# Fitting an antibody to an exposed loop of G5P

A phenylalanine stands out on the DNA-binding protein G5P of Xanthomonas phage phiLf. It sits in a loop, just after a short acidic stretch and beside strands bearing hydrophobic side chains. This site was the target for a series of antibody Fv variants.

Target sequence: MKVQIMSSAVAVRSFPAREGKPATHFREQTAAVLREGDFPLPFTIGLDEDQPPYGEGFYIIDPKSLQNNKFGGLEFGRRIRLIPDLTAKLQQQPAKVG

Starting antibody: VH: QVQLQESGPGLVKPSETLSLTCTVSGFSVTDYHLHWVRQAPGKGLEWLGVIFKNGIKAYNTPFTSRLTISVDTSKNQFSLKLSSVTAADTAVYYCARSDGASLPHWGQGTLVTVSS VL: EIVLTQSPDFQSVTPKEKVTITCRASQSVLSKLHWYQQKPDQSPKLLIKHISTLESGIPSRFSGSGSGTDFTLTINSLEAEDAATYYCQQTFTLRVTFGQGTKLEIK

Structure prediction before any mutation:
């Protein structure tokens, strides 16, 4: 499942410190699934507190992002993780024109 | 019947903000991805950006700091604002609607001239 | 950015001849390659979507072919009304791009 990050920009949502809890920050980037048959599917991807933002480029969804729900179905876990799309680097060589 | 129509001032002064509205009929602005495309006189088509039906926006790289696309659901319209314009922003501006992965529906276009 | 390069930039053609316009993508766009016709002072008109699927109402003399990075628009018997500028477009990535255009004129 190929994903594009168009910008390294990060949106930050902050929640102030409160009784017994420190201030929290939610960090997000815009991403899109690249697919056949339709325009790219945009979504918001959350970043862990220490995670550097994804750079602009092409990625795949790390299979470790998936888990089972209690009914045996398939779902995404707490975080969708991306790994660089190595096939995009291989495709930088132009296809031979016949 | 799907229709899109651009409207706004035809003349904008340099450094000001170009502001256009696309009024649509035959569909709701919340149900489709909505695009802006422009064409400078005698030149090719240039994609500016899209607002997705879920509200996420994507802008072409040269315009990320200057472009805003927004939707007014109560008027069934979407709009473009392009700040800090120069003569290079003189173009015909089109609004368009996706249908799957292509753009079958376009407005008639409106010429915007950036001049003193 | 995916760059689409059309060839030729300009072509002067005789009616009833076969016309071929090419579009080469800088990287694979899968099937997300579309063709538009634009006549003077008009908005672009979708001709062919997904490489080879004719849009409703488009004459059968238009056809599209290709795969991956190399695509072709063919007009099998040119009519005078086909004088226009033709653009390829890819929508595989978020950053939509168009080819530079190919202008067809009638001799």
């Amino acid at each position: 499942m190929k994903v594009q990050i168009m910008s390294s920009a990060v949106a930050v949502r902050s929640f102030p410190a409160r009784e017994g809890k420190p201030a929290t920050h939610f960090r997000e980037q815009t991403a899109a699934v690249l697919r056949e048959g339709d325009f790219p599917l945009p979504f918001t991807i959350g970043l862990d507190e220490d995670q550097p933002p994804y750079g602009e480029g092409f990625y795949i969804i790390d299979p470790k992002s998936l888990q089972n729900n209690k009914f045996g179905g398939l779902e995404f876990g707490r975080r969708i993780r991306l790994i660089p799309d190595l096939t995009a680097k291989l495709q930088q060589q132009p296809a031979k024109v016949g | 019947q799907v229709q899109l129509q651009e409207s706004g001032p035809g003349l904008v002064k340099p450094s000001e903000t170009l502001s256009l509205t696309c009024t649509v009929s035959g569909f709701s602005v919340t149900d489709y991805h909505l695009h802006w495309v422009r064409q400078a006189p005698g030149k090719g088509l240039e994609w500016l950006g899209v607002i997705f039906k879920n509200g996420i926006k994507a802008y072409n790289t040269p315009f990320t700091s200057r472009l805003t696309i927004s939707v007014d659901t109560s008027k069934n319209q979407f709009s473009l604002k392009l700040s800090s314009v120069t003569a290079a922003d003189t173009a015909v501006y089109y609004c368009a609607r996706s249908d799957g992965a292509s753009l079958p529906h376009w407005g008639q276009g409106t010429l915007v001239t950036v001049s003193s | 950015e995916i760059v689409l390069t059309q060839s030729p930039d300009f072509q002067s053609v005789t009616p009833k001849e076969k016309v071929t316009i090419t579009c080469r993508a800088s990287q694979s766009v899968l099937s997300k390659l579309h063709w538009y016709q634009q006549k003077p002072d008009q908005s672009p008109k979708l001709l062919i979507k997904h490489i080879s699927t004719l849009e409703s109402g488009i004459p059968s003399r238009f056809s599209g072919s290709g795969s991956g990075t190399d695509f072709t628009l063919t007009i099998n018997s040119l009519e005078a009304e086909d004088a226009a500028t033709y653009y390829c477009q890819q929508t595989f990535t978020l950053r939509v791009t168009f080819g530079q255009g190919t202008k067809l004129e009638i001799k």

All structures were predicted, and each outcome was inferred from a computed interface score rather than measured. Numbering is sequential along each chain. Antibody residues are marked VH or VL, and unmarked residues belong to the target. Each round began from the parent sequence, the best design up to that point.

## Round 1: VH F52M and VL S31Y/H50S/T91L

VH F52 lay against target F39, the loop phenylalanine, and P42. VL S31 hydrogen-bonded to E36, VL H50 rested on G37, and VL T91 touched F39.

The variant was a far poorer predicted binder and was dropped. The model could not place it reliably. Changing several loop contacts together probably spoiled the fit, but no single mutation could be blamed.

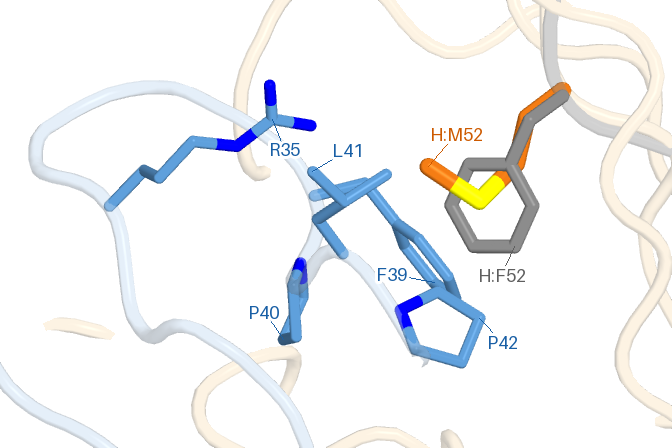
VH F52M near target F39 and P42, with the old binder laid onto the new pose, the old side chain gray, the new one orange and target residues blue. These views use one predicted model apiece and draw its polar contacts as dashes; some don't hold up in repeat predictions, and the text doesn't count them.

## Round 2: VH I56V/K57P and VL T93I

In CDR-H2, VH I56 contacted P42 and F43, while VH K57 had no consistent partner. In CDR-L3, VL T93 met F58.

This combination was inferior by the score, so the parent sequence stayed. VL I93 kept F58, but VH V56 only grazed T30. Contacts with E36 and M6 were lost as CDR-L1 picked up the target's C-terminal tail, suggesting a shifted pose.

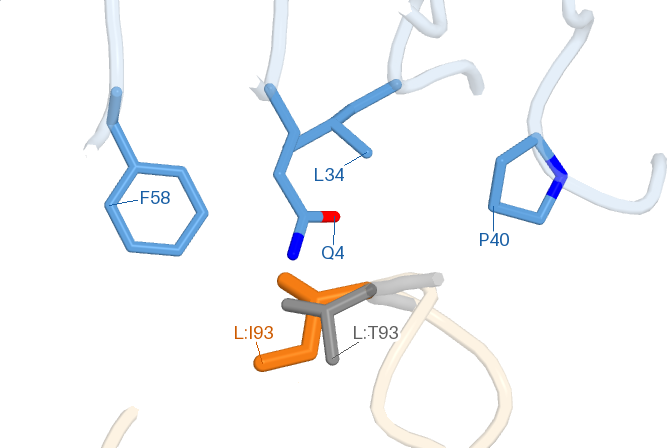
VL T93I beside target Q4, L34, P40 and F58.

## Round 3: VH N54I/A101L and VL L30K/K32Y

VH N54 brushed P42, VH A101 sat against D38, and VL L30 touched E36. VL K32 lay along E36, G37 and D38, hydrogen-bonding to the backbone of R35 and D38.

The mutations were computed to be strongly unfavorable, and no dependable complex emerged. Lysine can donate hydrogen bonds to several backbone carbonyls and complements an acidic loop, so its removal was one plausible cause.

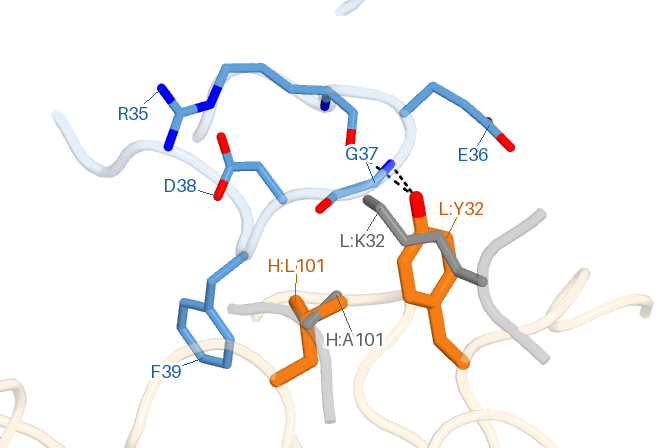
VL K32Y and VH A101L around the target loop from R35 to F39.

## Round 4: VH G100Y and VL H50D/L94T

VH G100 lightly touched D38 and F39, and VL H50 contacted G37. VL L94 nestled against M6, A32 and P40 and made a backbone hydrogen bond to Q4.

The result was a poorer predicted binder. VL T94 retained Q4 and M6 but lost A32 and P40, as might be expected of a shorter side chain. VL D50 left G37, perhaps repelled by the acidic loop, and VH Y100 only skimmed that loop.

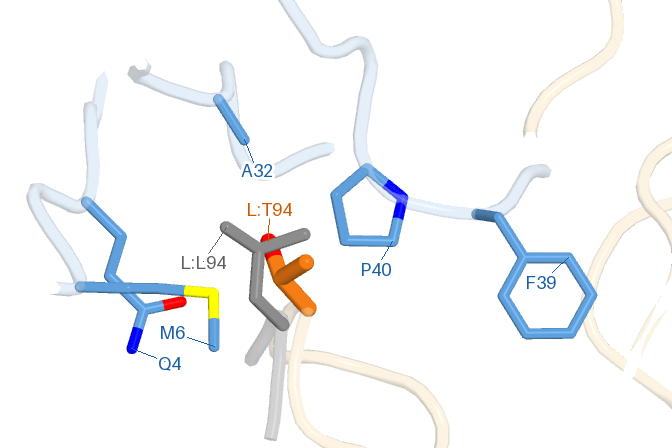
VL L94T among target Q4, M6, A32 and P40.

## Round 5: VH N54F and VL H50T/L94Q

VH N54 had marginal contact with P42, VL H50 covered G37, and VL L94 occupied the patch formed by M6, A32 and P40.

By the score, this variant was far inferior, and its position on the target was uncertain. A polar glutamine may have suited the hydrophobic patch badly, although the other mutations could also have contributed.

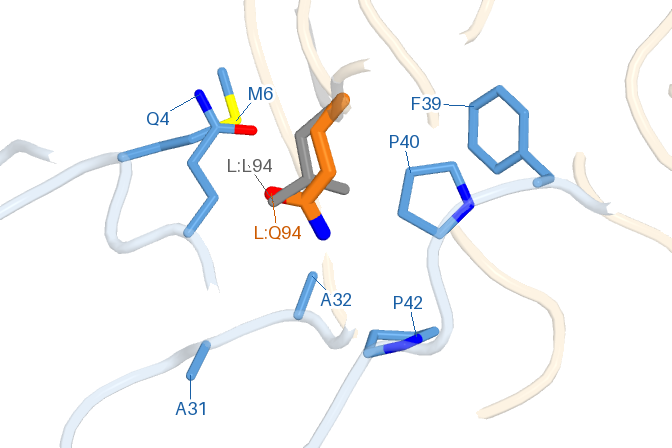
VL L94Q with target Q4, M6, A32, F39 and P40.

## Round 6: VH F52S/I56V/L103F and VL V96A

VH F52 contacted F39 and P42, VH I56 contacted P42 and F43, and VL V96 touched F39. VH L103, in CDR-H3, made no lasting target contact.

This set was computed to be favorable and became the parent sequence. VH F103 now met F39, as did VH V50 and the framework residue VH W47, while VH G100 formed a backbone-to-backbone hydrogen bond with it. VH S52 kept P42, VH V56 kept both partners, and VL A96 only brushed F39. VL L30 and VL S31 let go of E36.

Removing bulk in some places and adding an aromatic ring in another probably let F39 settle between the variable domains. The credit belonged to the set as a whole.

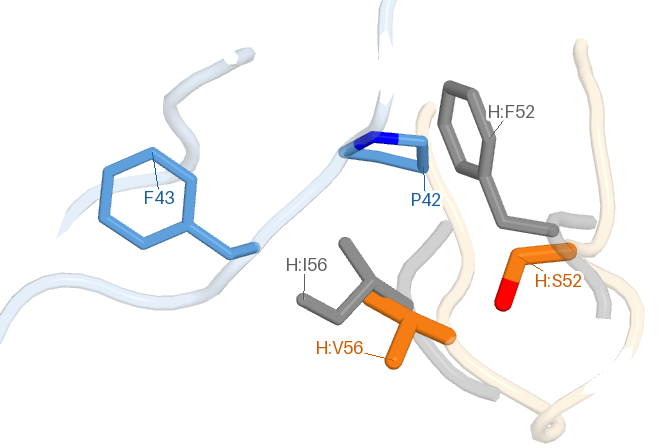
VH I56V and VH F52S near target P42 and F43, with the old binder laid onto the new pose.

## Round 7: VL T93I

In the new parent sequence, VL T93 touched Q4 and F58.

The mutation was about neutral by the score and was not retained. Isoleucine held F58 and gave up Q4, suggesting that either beta-branched side chain could serve here.

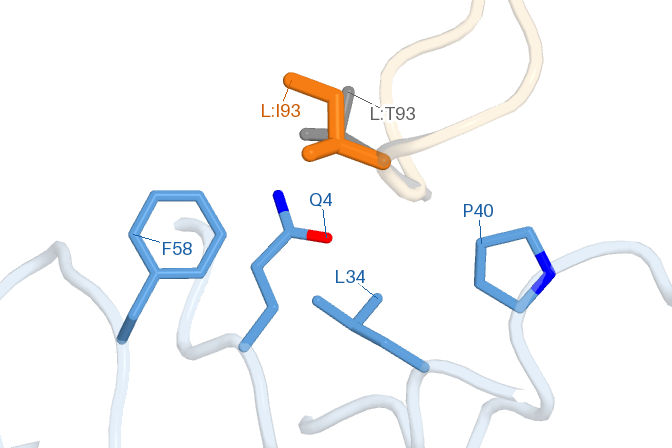
VL T93I with target Q4, L34, P40 and F58.

## Round 8: VH G100H and VL K32Y/R95W

VH G100 was hydrogen-bonded to the F39 backbone, and VL K32 to the backbone of R35 and D38. VL R95 just reached M6.

A much poorer predicted binder resulted, with no trustworthy pose. Histidine may have crowded the close approach that glycine allowed, and tyrosine may have broken the lysine's bonds. VL K32Y had also accompanied the large decline in round 3, though neither round isolated it.

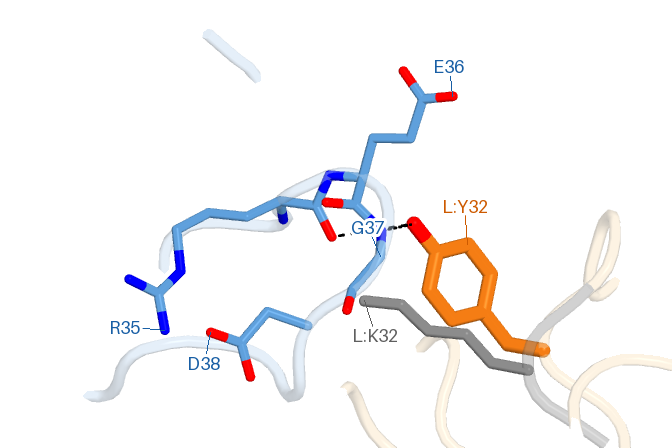
VL K32Y beside target R35, E36, G37 and D38.

## Round 9: VH K57P and VL F92H/T93I

VH K57 grazed T30, VL F92 lay loosely near L34 and P40, and VL T93 contacted Q4 and F58.

The variant was superior by the score and was carried forward. VH P57 brushed T30 and P42, VL H92 remained peripheral, VL I93 held F58, and VL A96 closed onto F39. These small changes did not clearly explain the gain. Every mutation from round 2 was now in the parent sequence, suggesting that their effect depended on the surrounding residues.

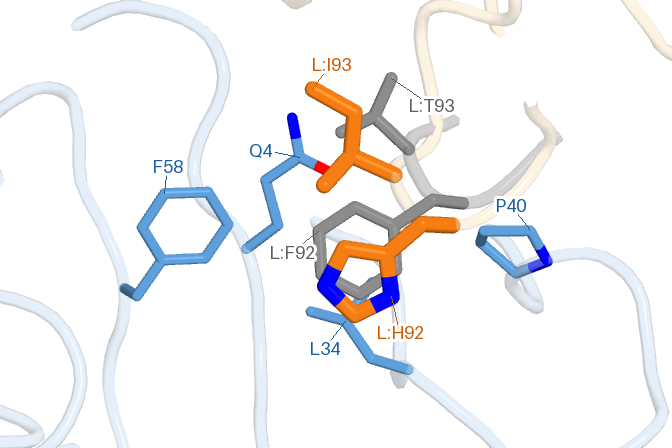
VL T93I and VL F92H near target Q4, L34, P40 and F58.

## Round 10: VH P57Y/A101R and VL L94Y

VH P57 skimmed T30 and P42. VH A101 touched D38 and shared a backbone hydrogen bond with G37. VL L94 bonded to Q4 and fitted among M6, A32, F39 and P40.

These mutations were computed to be highly unfavorable, leaving the binding mode unresolved. All enlarged a side chain, so crowding was a likely cause, despite arginine's charge complementing the acidic loop.

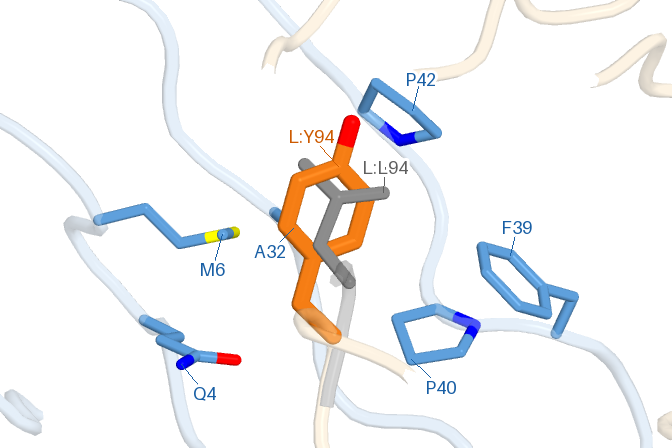
VL L94Y among target Q4, M6, A32, F39 and P40.

## Round 11: VL R95P

VL R95, in CDR-L3, made only glancing contact with Q4 and M6.

Proline gave a better predicted binder, which became the parent sequence. VL P95 rested on M6, while VH S52 lost its contact with P42. The nonpolar ring probably suited methionine and may also have steadied the loop beside VL L94.

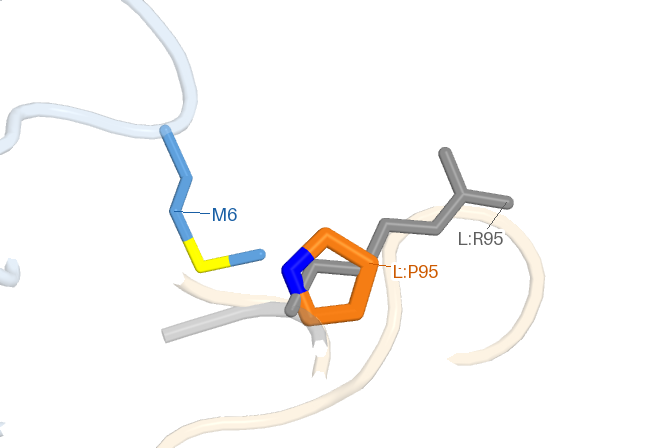
VL R95P next to target M6.

## Round 12: VH H35N and VL T91V/H92F

VH H35 and VL T91 both pressed against F39, whereas VL H92 scarcely reached L34 and P40.

The score rated this variant far inferior. VH N35 only grazed F39, VL V91 still contacted it, and VL F92 stayed peripheral. VH V56 lost F43, and VL P95 lost M6. Shortening VH H35 may have opened the pocket around F39, though losing the VL T91 hydroxyl could also have mattered.

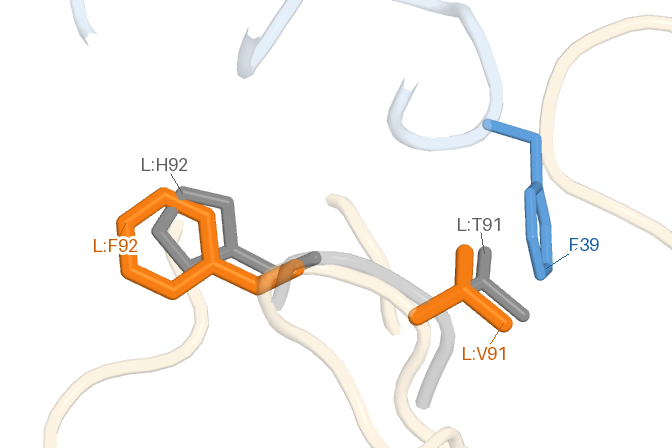
VL T91V and VL H92F with target F39.

## Round 13: VH P57F

VH P57 sat at the interface edge, lightly touching T30 and P42.

The mutation was computed to be unfavorable. Phenylalanine made the same faint contacts, so these did not explain the decline. Proline's restricted backbone may have helped shape CDR-H2 in this parent sequence.

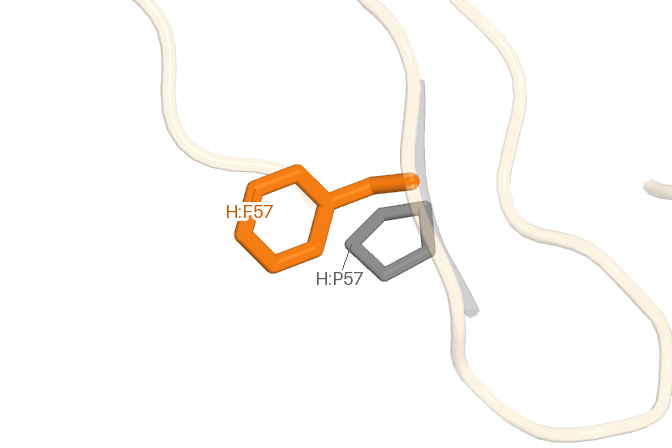
VH P57F, with no target residue close enough to be drawn.

## Round 14: VH S98N

VH S98, in CDR-H3, was marginally in contact with F39.

Predicted binding was essentially unchanged, and the parent sequence kept serine. Asparagine brushed D38 and F39, while VL Q27 and VL T69 reached target L90 in the tail. Either small polar residue appeared to be tolerated.

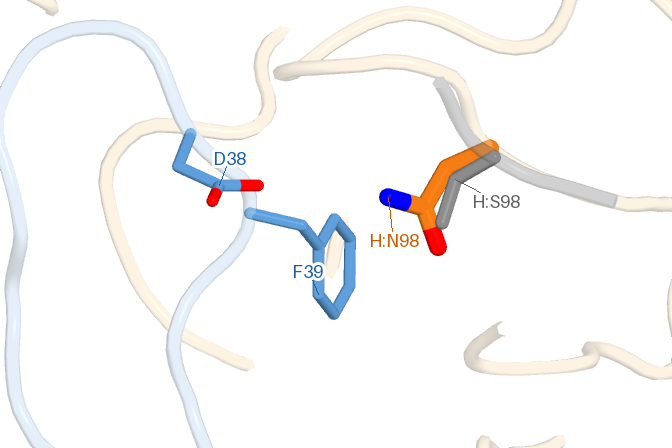
VH S98N near target D38 and F39.

## Round 15: VH H33V/V50I/V56S and VL H92M

VH H33 grazed R35, F39 and L41. VH V50 contacted F39, VH V56 covered P42 and F43, and VL H92 skimmed L34 and P40.

This was a poorer predicted binder and was set aside. VH I50 kept F39 and added P42, and VL M92 reached target L90. However, VH V33 had no steady partner, and VH S56 lost F43 and only brushed P42. Reduced hydrophobic cover on that strand may have outweighed the gains.

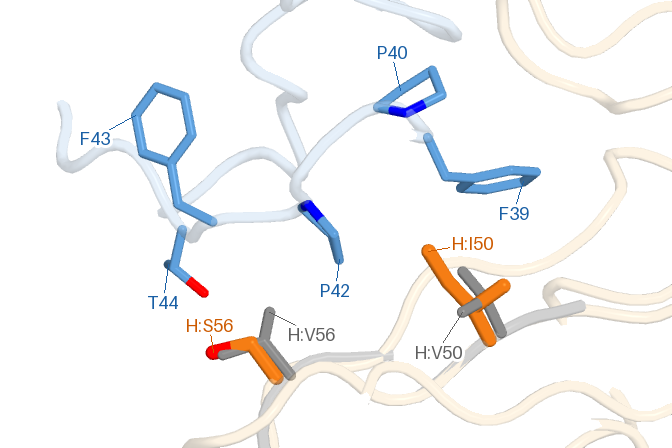
VH V50I and VH V56S near target F39, P42 and F43.

## What the predictions favor

The best design came from round 11 and carried VH F52S/I56V/K57P/L103F and VL F92H/T93I/R95P/V96A. It was a far better predicted binder than the start, with moderate confidence in its modelled interface.

Final antibody: VH: QVQLQESGPGLVKPSETLSLTCTVSGFSVTDYHLHWVRQAPGKGLEWLGVISKNGVPAYNTPFTSRLTISVDTSKNQFSLKLSSVTAADTAVYYCARSDGASFPHWGQGTLVTVSS VL: EIVLTQSPDFQSVTPKEKVTITCRASQSVLSKLHWYQQKPDQSPKLLIKHISTLESGIPSRFSGSGSGTDFTLTINSLEAEDAATYYCQQTHILPATFGQGTKLEIK

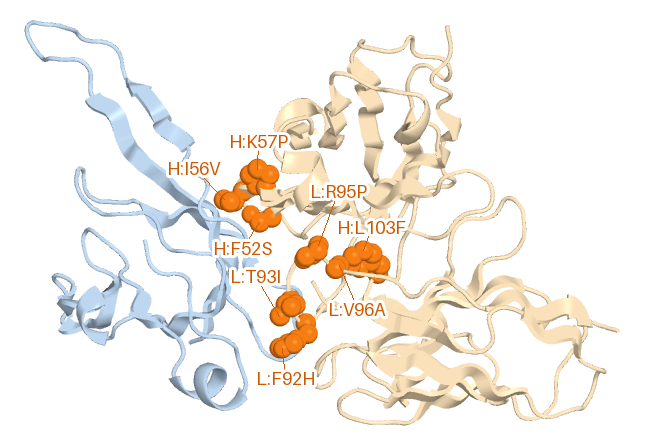
The final complex, with the target pale blue, the binder pale orange and side chains that differ from the start as orange spheres.

The predictions favor a pocket around target F39, lined by the rings of VH H35, VH W47 and VH F103 and the smaller VH V50, VL T91 and VL A96. Along the acidic loop, they favor small residues at VH G100 and VH A101, VL H50 against G37, and VL K32 donating hydrogen bonds to the target backbone.

Nearby surfaces suit modest nonpolar side chains: VL L94 among M6, A32 and P40, VL P95 on M6, and VH V56 on P42 and F43. Proline is preferred to phenylalanine at VH position 57, while threonine or isoleucine at VL position 93 can meet F58.

Mostly on the evidence of combined mutations, the predictions argue against replacing VL K32, shortening VH H35, crowding the loop with large side chains, or putting polar residues on the hydrophobic patches. Added contacts with the target's tail never accompanied a predicted gain.